# Side-chain preferences of an antibody Fv against a bacterial glutathione peroxidase

This site, on a bacterial protein annotated as glutathione peroxidase, mixes exposed nonpolar side chains with charges and backbone polar groups, mostly on loops. A binder must cover the nonpolar patches while compensating for the water it strips from their polar neighbours.

Target: MNEASKTMSDQFPDRLSVNPSSPYYNEEILARDVGIRFKGVEKTNVEEYCISEGWVRVTAGNAKDRFGNPLTIKVHGPVEPYFRDKAAS

Starting Fv: VH: QVQLVQSGAEVKKPGASVKVSCKAFGYTFTYYLMHWVRQAPGQGLEWVGWINAGDGDTNYAQKFQGRVTMTRDTSISTAYMELSRLRSDDTAVYYCARSYRQGTPLDIWGQGTMVTVSS VL: DIQMTQSPSSVSASVGDRVTIACRASESVYDVLNWYQQRPGKAPQLLIPANTNLQSGVPSRFSGSGSGTDFTLTINSLQPEDFATYYCQQSYSLPYTFGGGTKLEIK

All structures and binding effects here come from computation rather than experiment. Numbering is sequential along each chain. Binder residues are marked heavy or light, and unmarked residues belong to the target. Each design is compared with the working design, the best so far, initially the starting Fv.

## Design 1

Heavy Tyr31 to Phe, heavy Asn52 to Trp, heavy Tyr100 to Leu and heavy Gln102 to Trp span all three heavy CDRs. The tyrosines both cover Val18 and hydrogen-bond to the Val46 backbone and Glu47, respectively. The asparagine grazes Pro70, and the glutamine's backbone bonds to Asn69.

Predicted affinity decreases sharply, and no reliable pose emerges. Losing two hydroxyls or adding two bulky rings could be responsible.

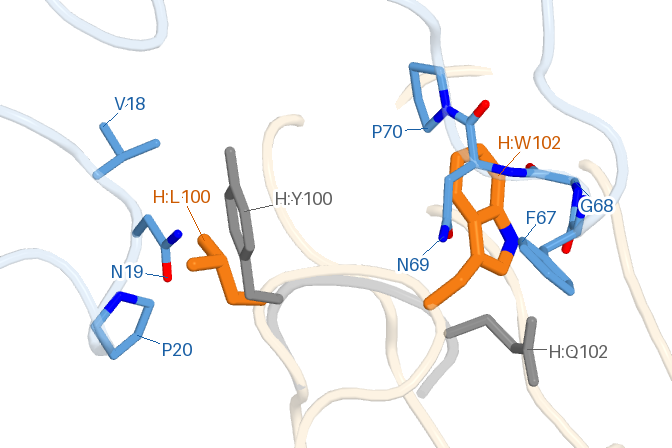
Heavy Gln102 to Trp and heavy Tyr100 to Leu on the earlier pose, with old side chains gray, new ones orange and target residues, including Val18 and Asn69, blue. Throughout, dashed lines are the polar contacts of just the one model drawn; some don't hold up in repeat predictions, and the text doesn't count them.

## Design 2

Heavy Tyr32 to Ile (CDR-H1) and heavy Tyr100 to Glu (CDR-H3) replace two rings lying against Val18 and Pro20.

This design is predicted to bind far more weakly, with its placement uncertain. Plausibly, the nonpolar patch loses cover while the new carboxylate repels Glu47.

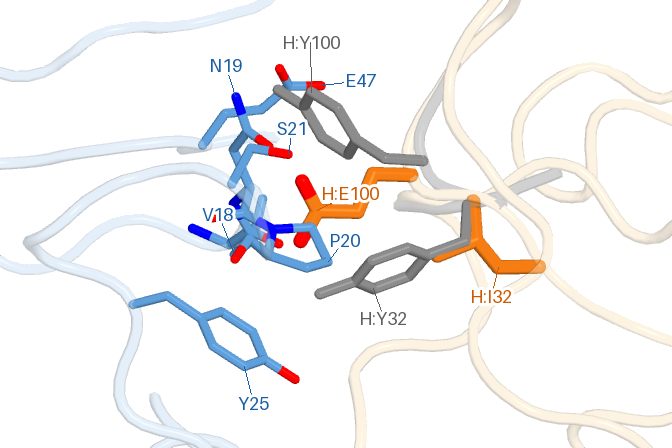
Heavy Tyr100 to Glu and heavy Tyr32 to Ile, overlaid near Val18, Pro20 and Glu47.

## Design 3

Heavy Tyr27 to Asp alters a CDR-H1 residue that brushes Leu30, while heavy Tyr100 to His shrinks the ring covering Val18, Asn19 and Pro20.

The pair is expected to hurt badly, leaving no trustworthy pose. Histidine may be too short to cover that loop and also reach Glu47.

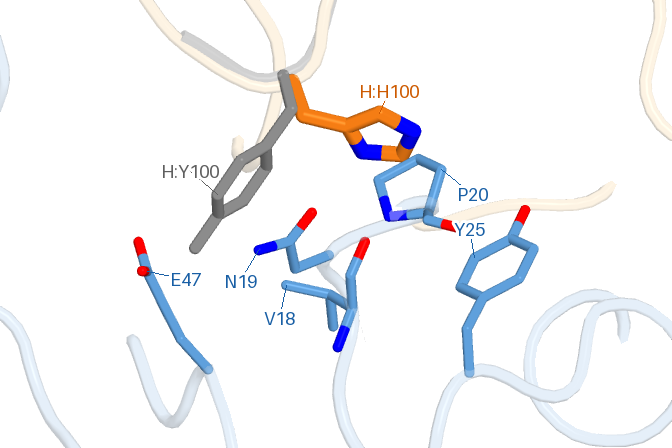
Heavy Tyr100 to His, overlaid near Val18, Pro20 and Glu47.

## Design 4

Heavy Gly26 to Pro, beside Leu30 and Ala31, joins heavy Asp55 to Tyr, heavy Tyr100 to Arg and heavy Arg101 to Leu. The CDR-H2 aspartate forms a salt bridge with Lys64, and both original CDR-H3 residues engage Glu47.

These edits are predicted to destabilize the complex severely. The new contacts are uncertain, but removing two salt bridges and an aromatic ring probably contributes.

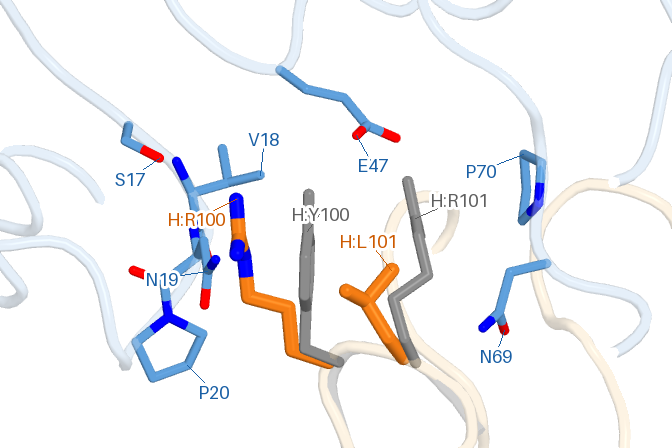
Heavy Arg101 to Leu and heavy Tyr100 to Arg, overlaid near Pro20, Glu47 and Asn69.

## Design 5

Heavy Gly26 to Asp puts a charge where glycine skims Leu30 and Ala31, and heavy Tyr100 to His replaces a hydrogen-bond partner of Glu47.

Predicted affinity decreases steeply, without a dependable pose. The histidine shared with design 3 is the likelier cause, though it is never tested alone.

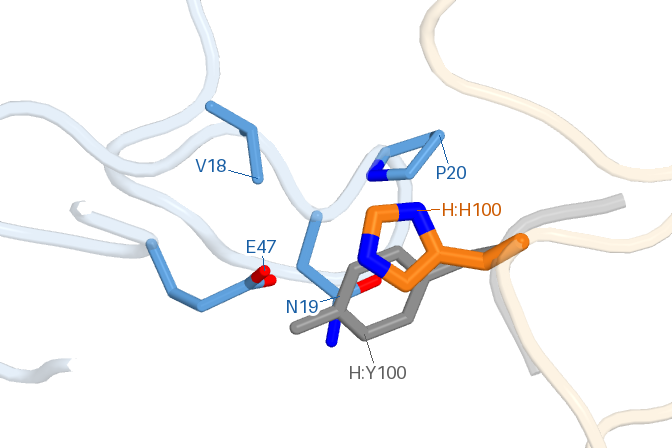
Heavy Tyr100 to His beside Val18, Asn19, Pro20 and Glu47.

## Design 6

Heavy Tyr31 to Ile replaces a ring contacting Val18 and Asn45 through Glu47. Heavy Arg101 to His changes the salt-bridge partner of Glu47.

The Fv is predicted to bind much more weakly and cannot be placed reliably. Histidine, short and mostly neutral, probably pairs poorly with the carboxylate, and isoleucine offers no hydroxyl.

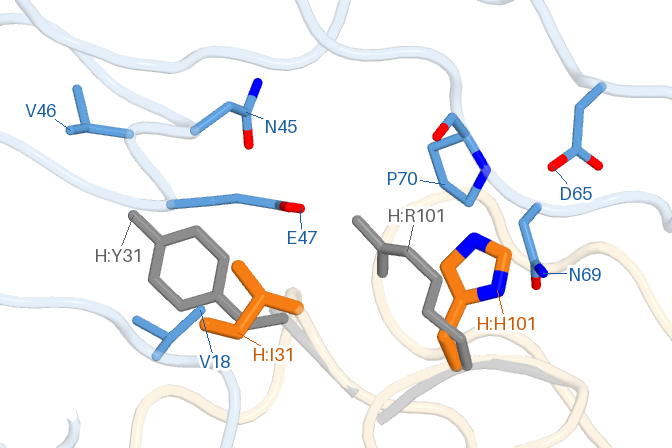
Heavy Arg101 to His and heavy Tyr31 to Ile, overlaid near Val18, Glu47 and Asn69.

## Design 7

Heavy Gly26 to Ala and heavy Leu33 to Tyr enlarge two CDR-H1 residues. The glycine grazes Leu30 and Ala31, while the leucine has no persistent contact.

The edits are expected to help, and both enter the working design. The alanine brushes the helix and the tyrosine brushes Asn69. Heavy Val2 and heavy Arg101 gain hydrogen bonds to Glu27 and Pro70, respectively, although the Lys64 salt bridge and some CDR-H1 packing disappear. The benefit may come from the loops settling differently.

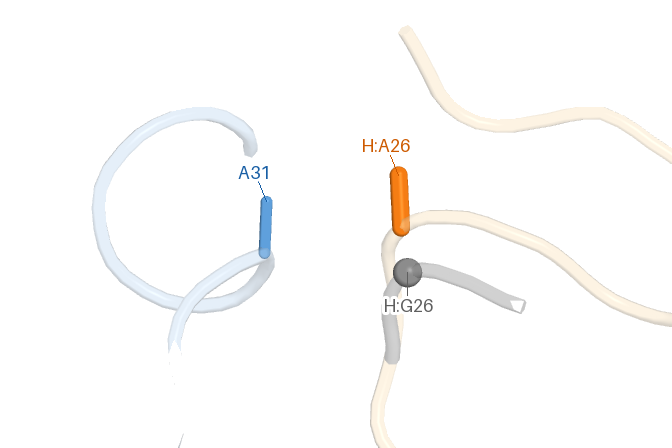
Heavy Gly26 to Ala beside Ala31.

## Design 8

Heavy Ala26 to Gly, at the helix, accompanies heavy Tyr31 to Arg, heavy Tyr32 to Phe and light Tyr92 to Asp. The heavy tyrosines bond to the Val46 and Val18 backbones, and the light one, in CDR-L3, rests against Arg66 and Phe67.

Predicted affinity decreases. The aspartate forms a salt bridge with Arg66 but leaves Phe67, the arginine keeps only Val18, and the phenylalanine only Pro20. One ion pair apparently cannot repay the lost contacts.

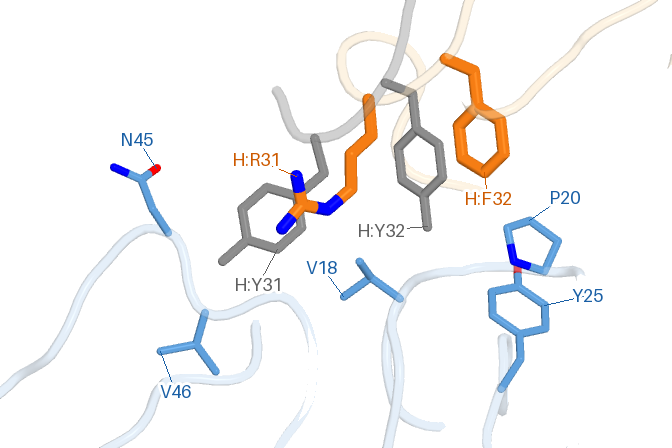
Heavy Tyr31 to Arg and heavy Tyr32 to Phe beside Val18, Pro20 and Val46.

## Design 9

Heavy Arg101 to Asp reverses the charge facing Glu47, and light Ser91 to Tyr enlarges a CDR-L3 residue grazing Phe67.

The pair is predicted to destabilize the complex greatly, leaving its geometry unresolved. Repulsion from Glu47 and crowding at Phe67 are both plausible.

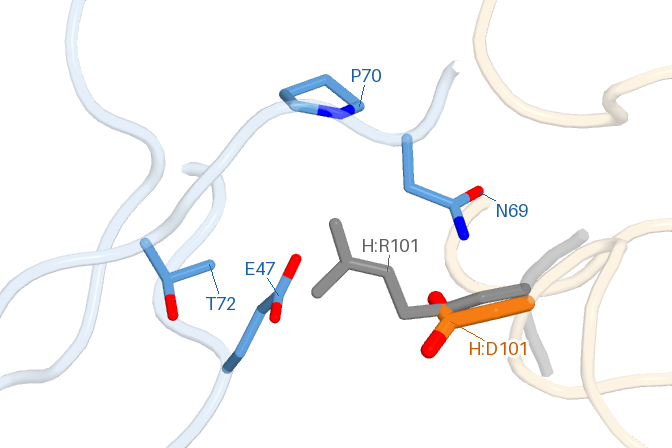
Heavy Arg101 to Asp, overlaid near Glu47, Asn69 and Pro70.

## Design 10

The edits are heavy Ala26 to Gly, heavy Tyr32 to Phe, heavy Asp55 to Ser and light Val32 to Tyr. The alanine skims the helix, the tyrosine contacts Val18 and Pro20, the aspartate now lacks a partner, and the CDR-L1 valine meets Phe67.

Predicted affinity decreases greatly. These positions lose only the hydrogen bond to Val18, as also happens in the milder design 8, so the contacts do not explain the size of the drop.

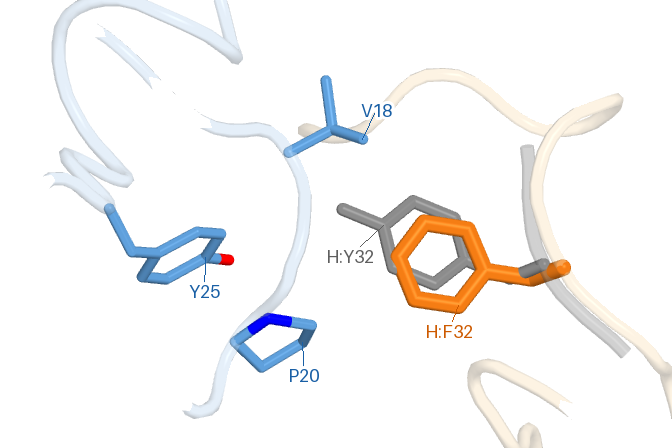
Heavy Tyr32 to Phe beside Val18, Pro20 and Tyr25.

## Design 11

Heavy Arg101 to His, heavy Gln102 to Arg, heavy Asp107 to Trp and light Tyr92 to Ile replace partners of Glu47, Asn69, Pro20 and Arg66, respectively. The glutamine and tyrosine also flank Phe67.

The set is expected to hurt severely and yields no credible pose. It probably disturbs both the Glu47 salt bridge and the packing around Phe67.

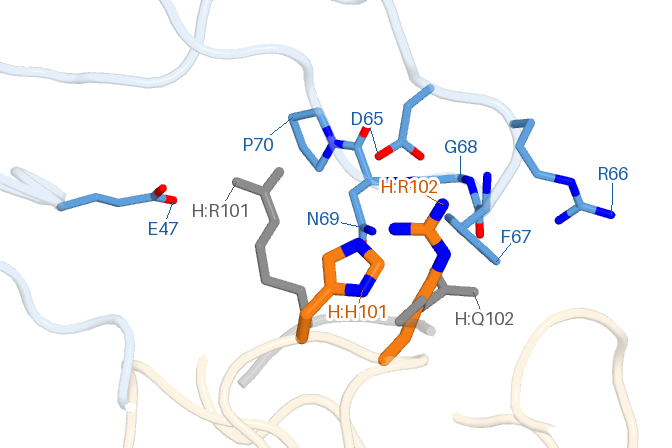
Heavy Gln102 to Arg and heavy Arg101 to His, overlaid near Glu47, Phe67 and Asn69.

## Design 12

Heavy Tyr31 to Arg replaces the ring against Val18 and Asn45, while heavy Arg101 to Leu replaces the side chain bonding to Glu47 and Pro70.

This design is predicted to bind far more weakly, with no settled pose. Net charge is unchanged, suggesting that charge placement and shape matter more.

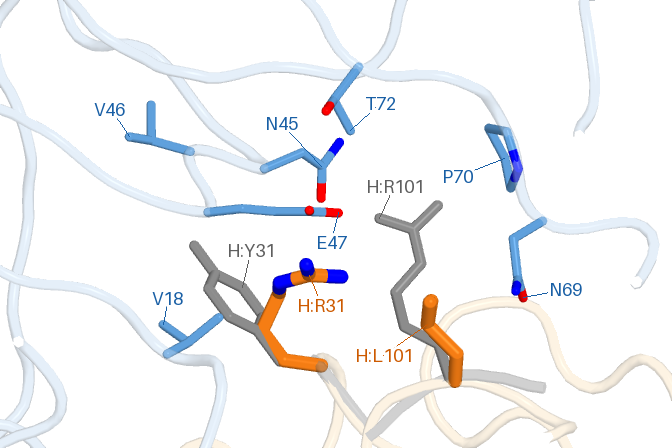
Heavy Tyr31 to Arg and heavy Arg101 to Leu, overlaid near Val18, Glu47 and Pro70.

## Design 13

Heavy Tyr31 to Arg and heavy Tyr100 to Thr exchange two rings that share Val18 and bond to Val46 and Glu47.

Predicted affinity decreases sharply, and the contacts cannot be assigned. Threonine is probably too small, and arginine too flexible and polar, to replace them.

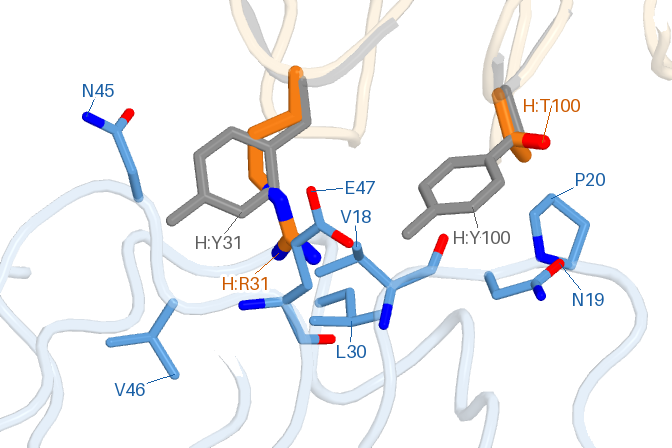
Heavy Tyr100 to Thr and heavy Tyr31 to Arg, overlaid near Val18, Val46 and Glu47.

## Design 14

Heavy Tyr31 to Arg, at the Val46 contact, now accompanies heavy Tyr100 to Phe, which removes just the hydroxyl bonded to Glu47.

The combination is expected to hurt greatly. Phenylalanine still covers Val18 through Pro20 and touches Glu47 without bonding, while arginine retains only Val18. An unsatisfied carboxylate may add to the cost of losing the Val46 bond.

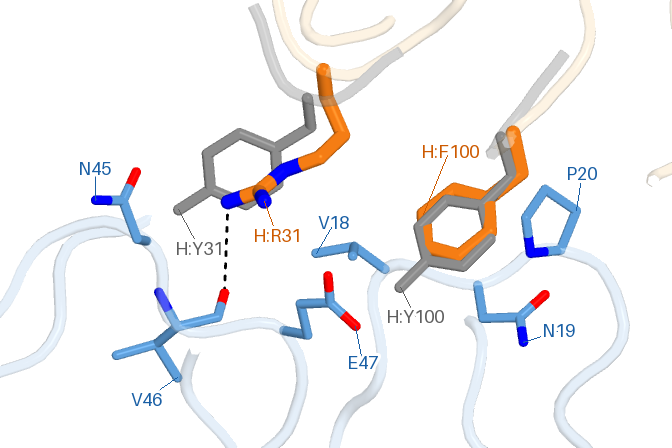
Heavy Tyr100 to Phe and heavy Tyr31 to Arg beside Val18, Val46 and Glu47.

## Design 15

Heavy Ala26 to Lys and heavy Tyr33 to Phe alter glancing contacts with the helix and Asn69. Heavy Tyr31 to Trp and heavy Tyr100 to Arg change both rings on Val18.

Together they are predicted to destabilize the complex strongly, with no reliable pose. As in design 4, a charge complementary to Glu47 seems insufficient to replace heavy Tyr100.

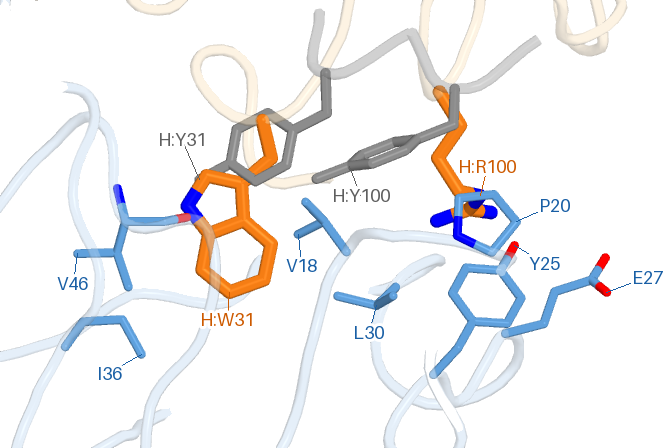
Heavy Tyr31 to Trp and heavy Tyr100 to Arg with Val18, Pro20 and Val46.

## Design 16

Heavy Thr28 to Ala trims a CDR-H1 residue brushing Leu30, and light Asn51 to Ala trims a CDR-L2 residue without lasting target contact.

Predicted affinity increases, and both edits join the working design. Neither alanine adds contacts, but heavy Tyr31 regains Glu47 and heavy Tyr32 regains packing with Val18, while heavy Val2 loses its hydrogen bond. The effect may be indirect, through loop conformation.

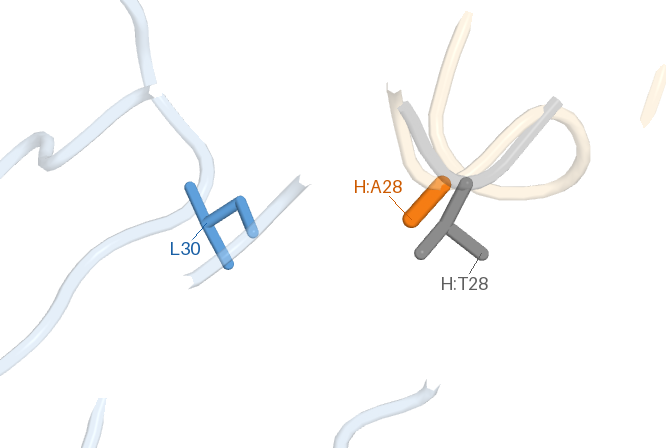
Heavy Thr28 to Ala beside Leu30.

## Design 17

Heavy Ala28 to Arg, heavy Tyr31 to Arg and heavy Tyr33 to Arg replace residues that graze Leu30, cover Val18 and Asn45 through Glu47, and brush Asn69, respectively. Light Ser93 to Leu changes a residue with no regular partner.

The Fv is predicted to bind much more weakly, in no definite pose. Losing heavy Tyr31 and clustering three positive charges could both contribute.

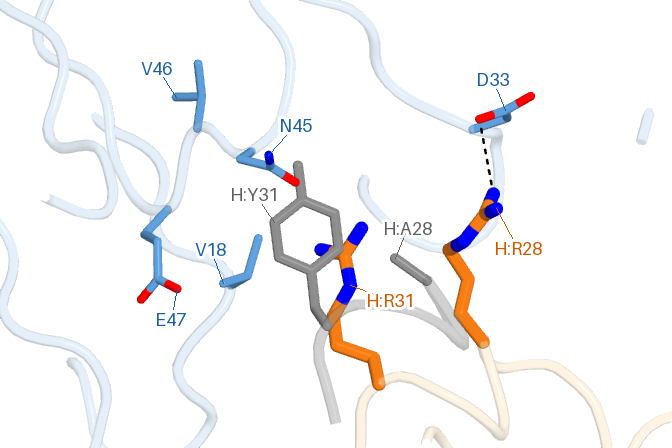
Heavy Tyr31 to Arg and heavy Ala28 to Arg with Val18, Asp33 and Glu47.

## Design 18

Heavy Ala26 to Lys and heavy Tyr32 to Phe change residues lying against Ala31 and against Val18 and Pro20. Heavy Tyr33 to Leu and light Ser91 to Val alter faint contacts with Asn69 and Phe67.

This design is predicted to bind more tightly and becomes the working design. Lysine keeps Ala31, phenylalanine keeps Pro20 but loses Val18, leucine leaves Asn69, and valine still grazes Phe67. These contacts do not explain the gain, and no single edit can be credited.

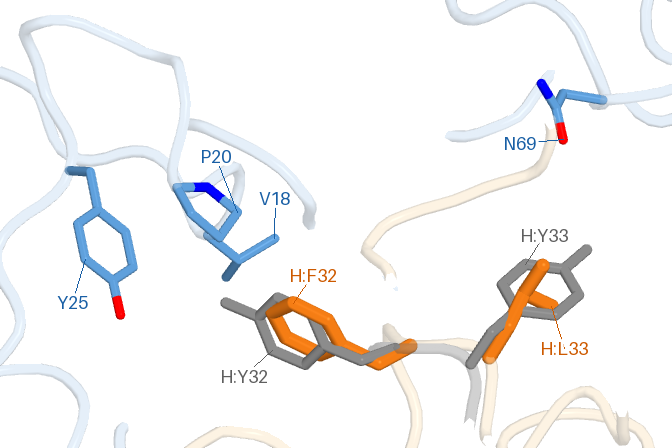
Heavy Tyr32 to Phe and heavy Tyr33 to Leu with Val18, Pro20 and Asn69.

## What the predictions favor

Design 18 is the best overall, with predicted affinity far above the start. It carries heavy Gly26 to Lys, heavy Thr28 to Ala, heavy Tyr32 to Phe, light Asn51 to Ala and light Ser91 to Val.

Final Fv: VH: QVQLVQSGAEVKKPGASVKVSCKAFKYAFTYFLMHWVRQAPGQGLEWVGWINAGDGDTNYAQKFQGRVTMTRDTSISTAYMELSRLRSDDTAVYYCARSYRQGTPLDIWGQGTMVTVSS VL: DIQMTQSPSSVSASVGDRVTIACRASESVYDVLNWYQQRPGKAPQLLIPAATNLQSGVPSRFSGSGSGTDFTLTINSLQPEDFATYYCQQVYSLPYTFGGGTKLEIK

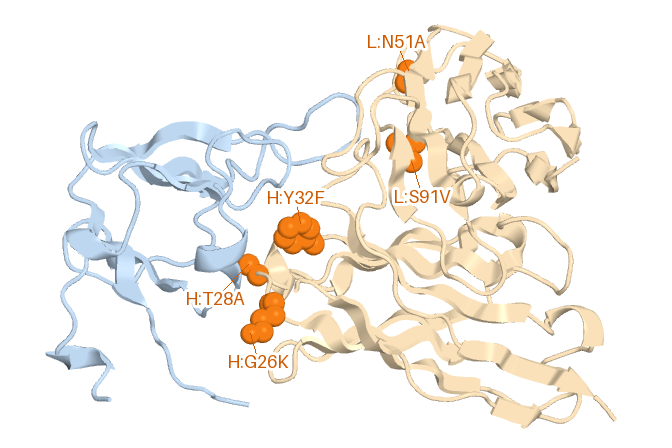
The final complex, with the target pale blue, the binder pale orange and side chains differing from the start as orange spheres.

The predictions favor heavy Tyr31 and heavy Tyr100, whose rings cover Val18 and its surroundings while they hydrogen-bond to the Asn45 and Val46 backbone and to Glu47. They also favor heavy Arg101 against Asn69, although its Glu47 salt bridge is absent from the final model. Heavy Gln102, light Val32 and light Tyr92 surround Phe67 with polar, small nonpolar and aromatic side chains.

There is more freedom at heavy positions 26, 28 and 33, and either Tyr or Phe at heavy position 32 can cover Pro20. Because edits always come in groups, individual preferences remain inferences. The clearest things to avoid are replacing heavy Tyr31, heavy Tyr100 or heavy Arg101: every design that does so is predicted to bind more weakly.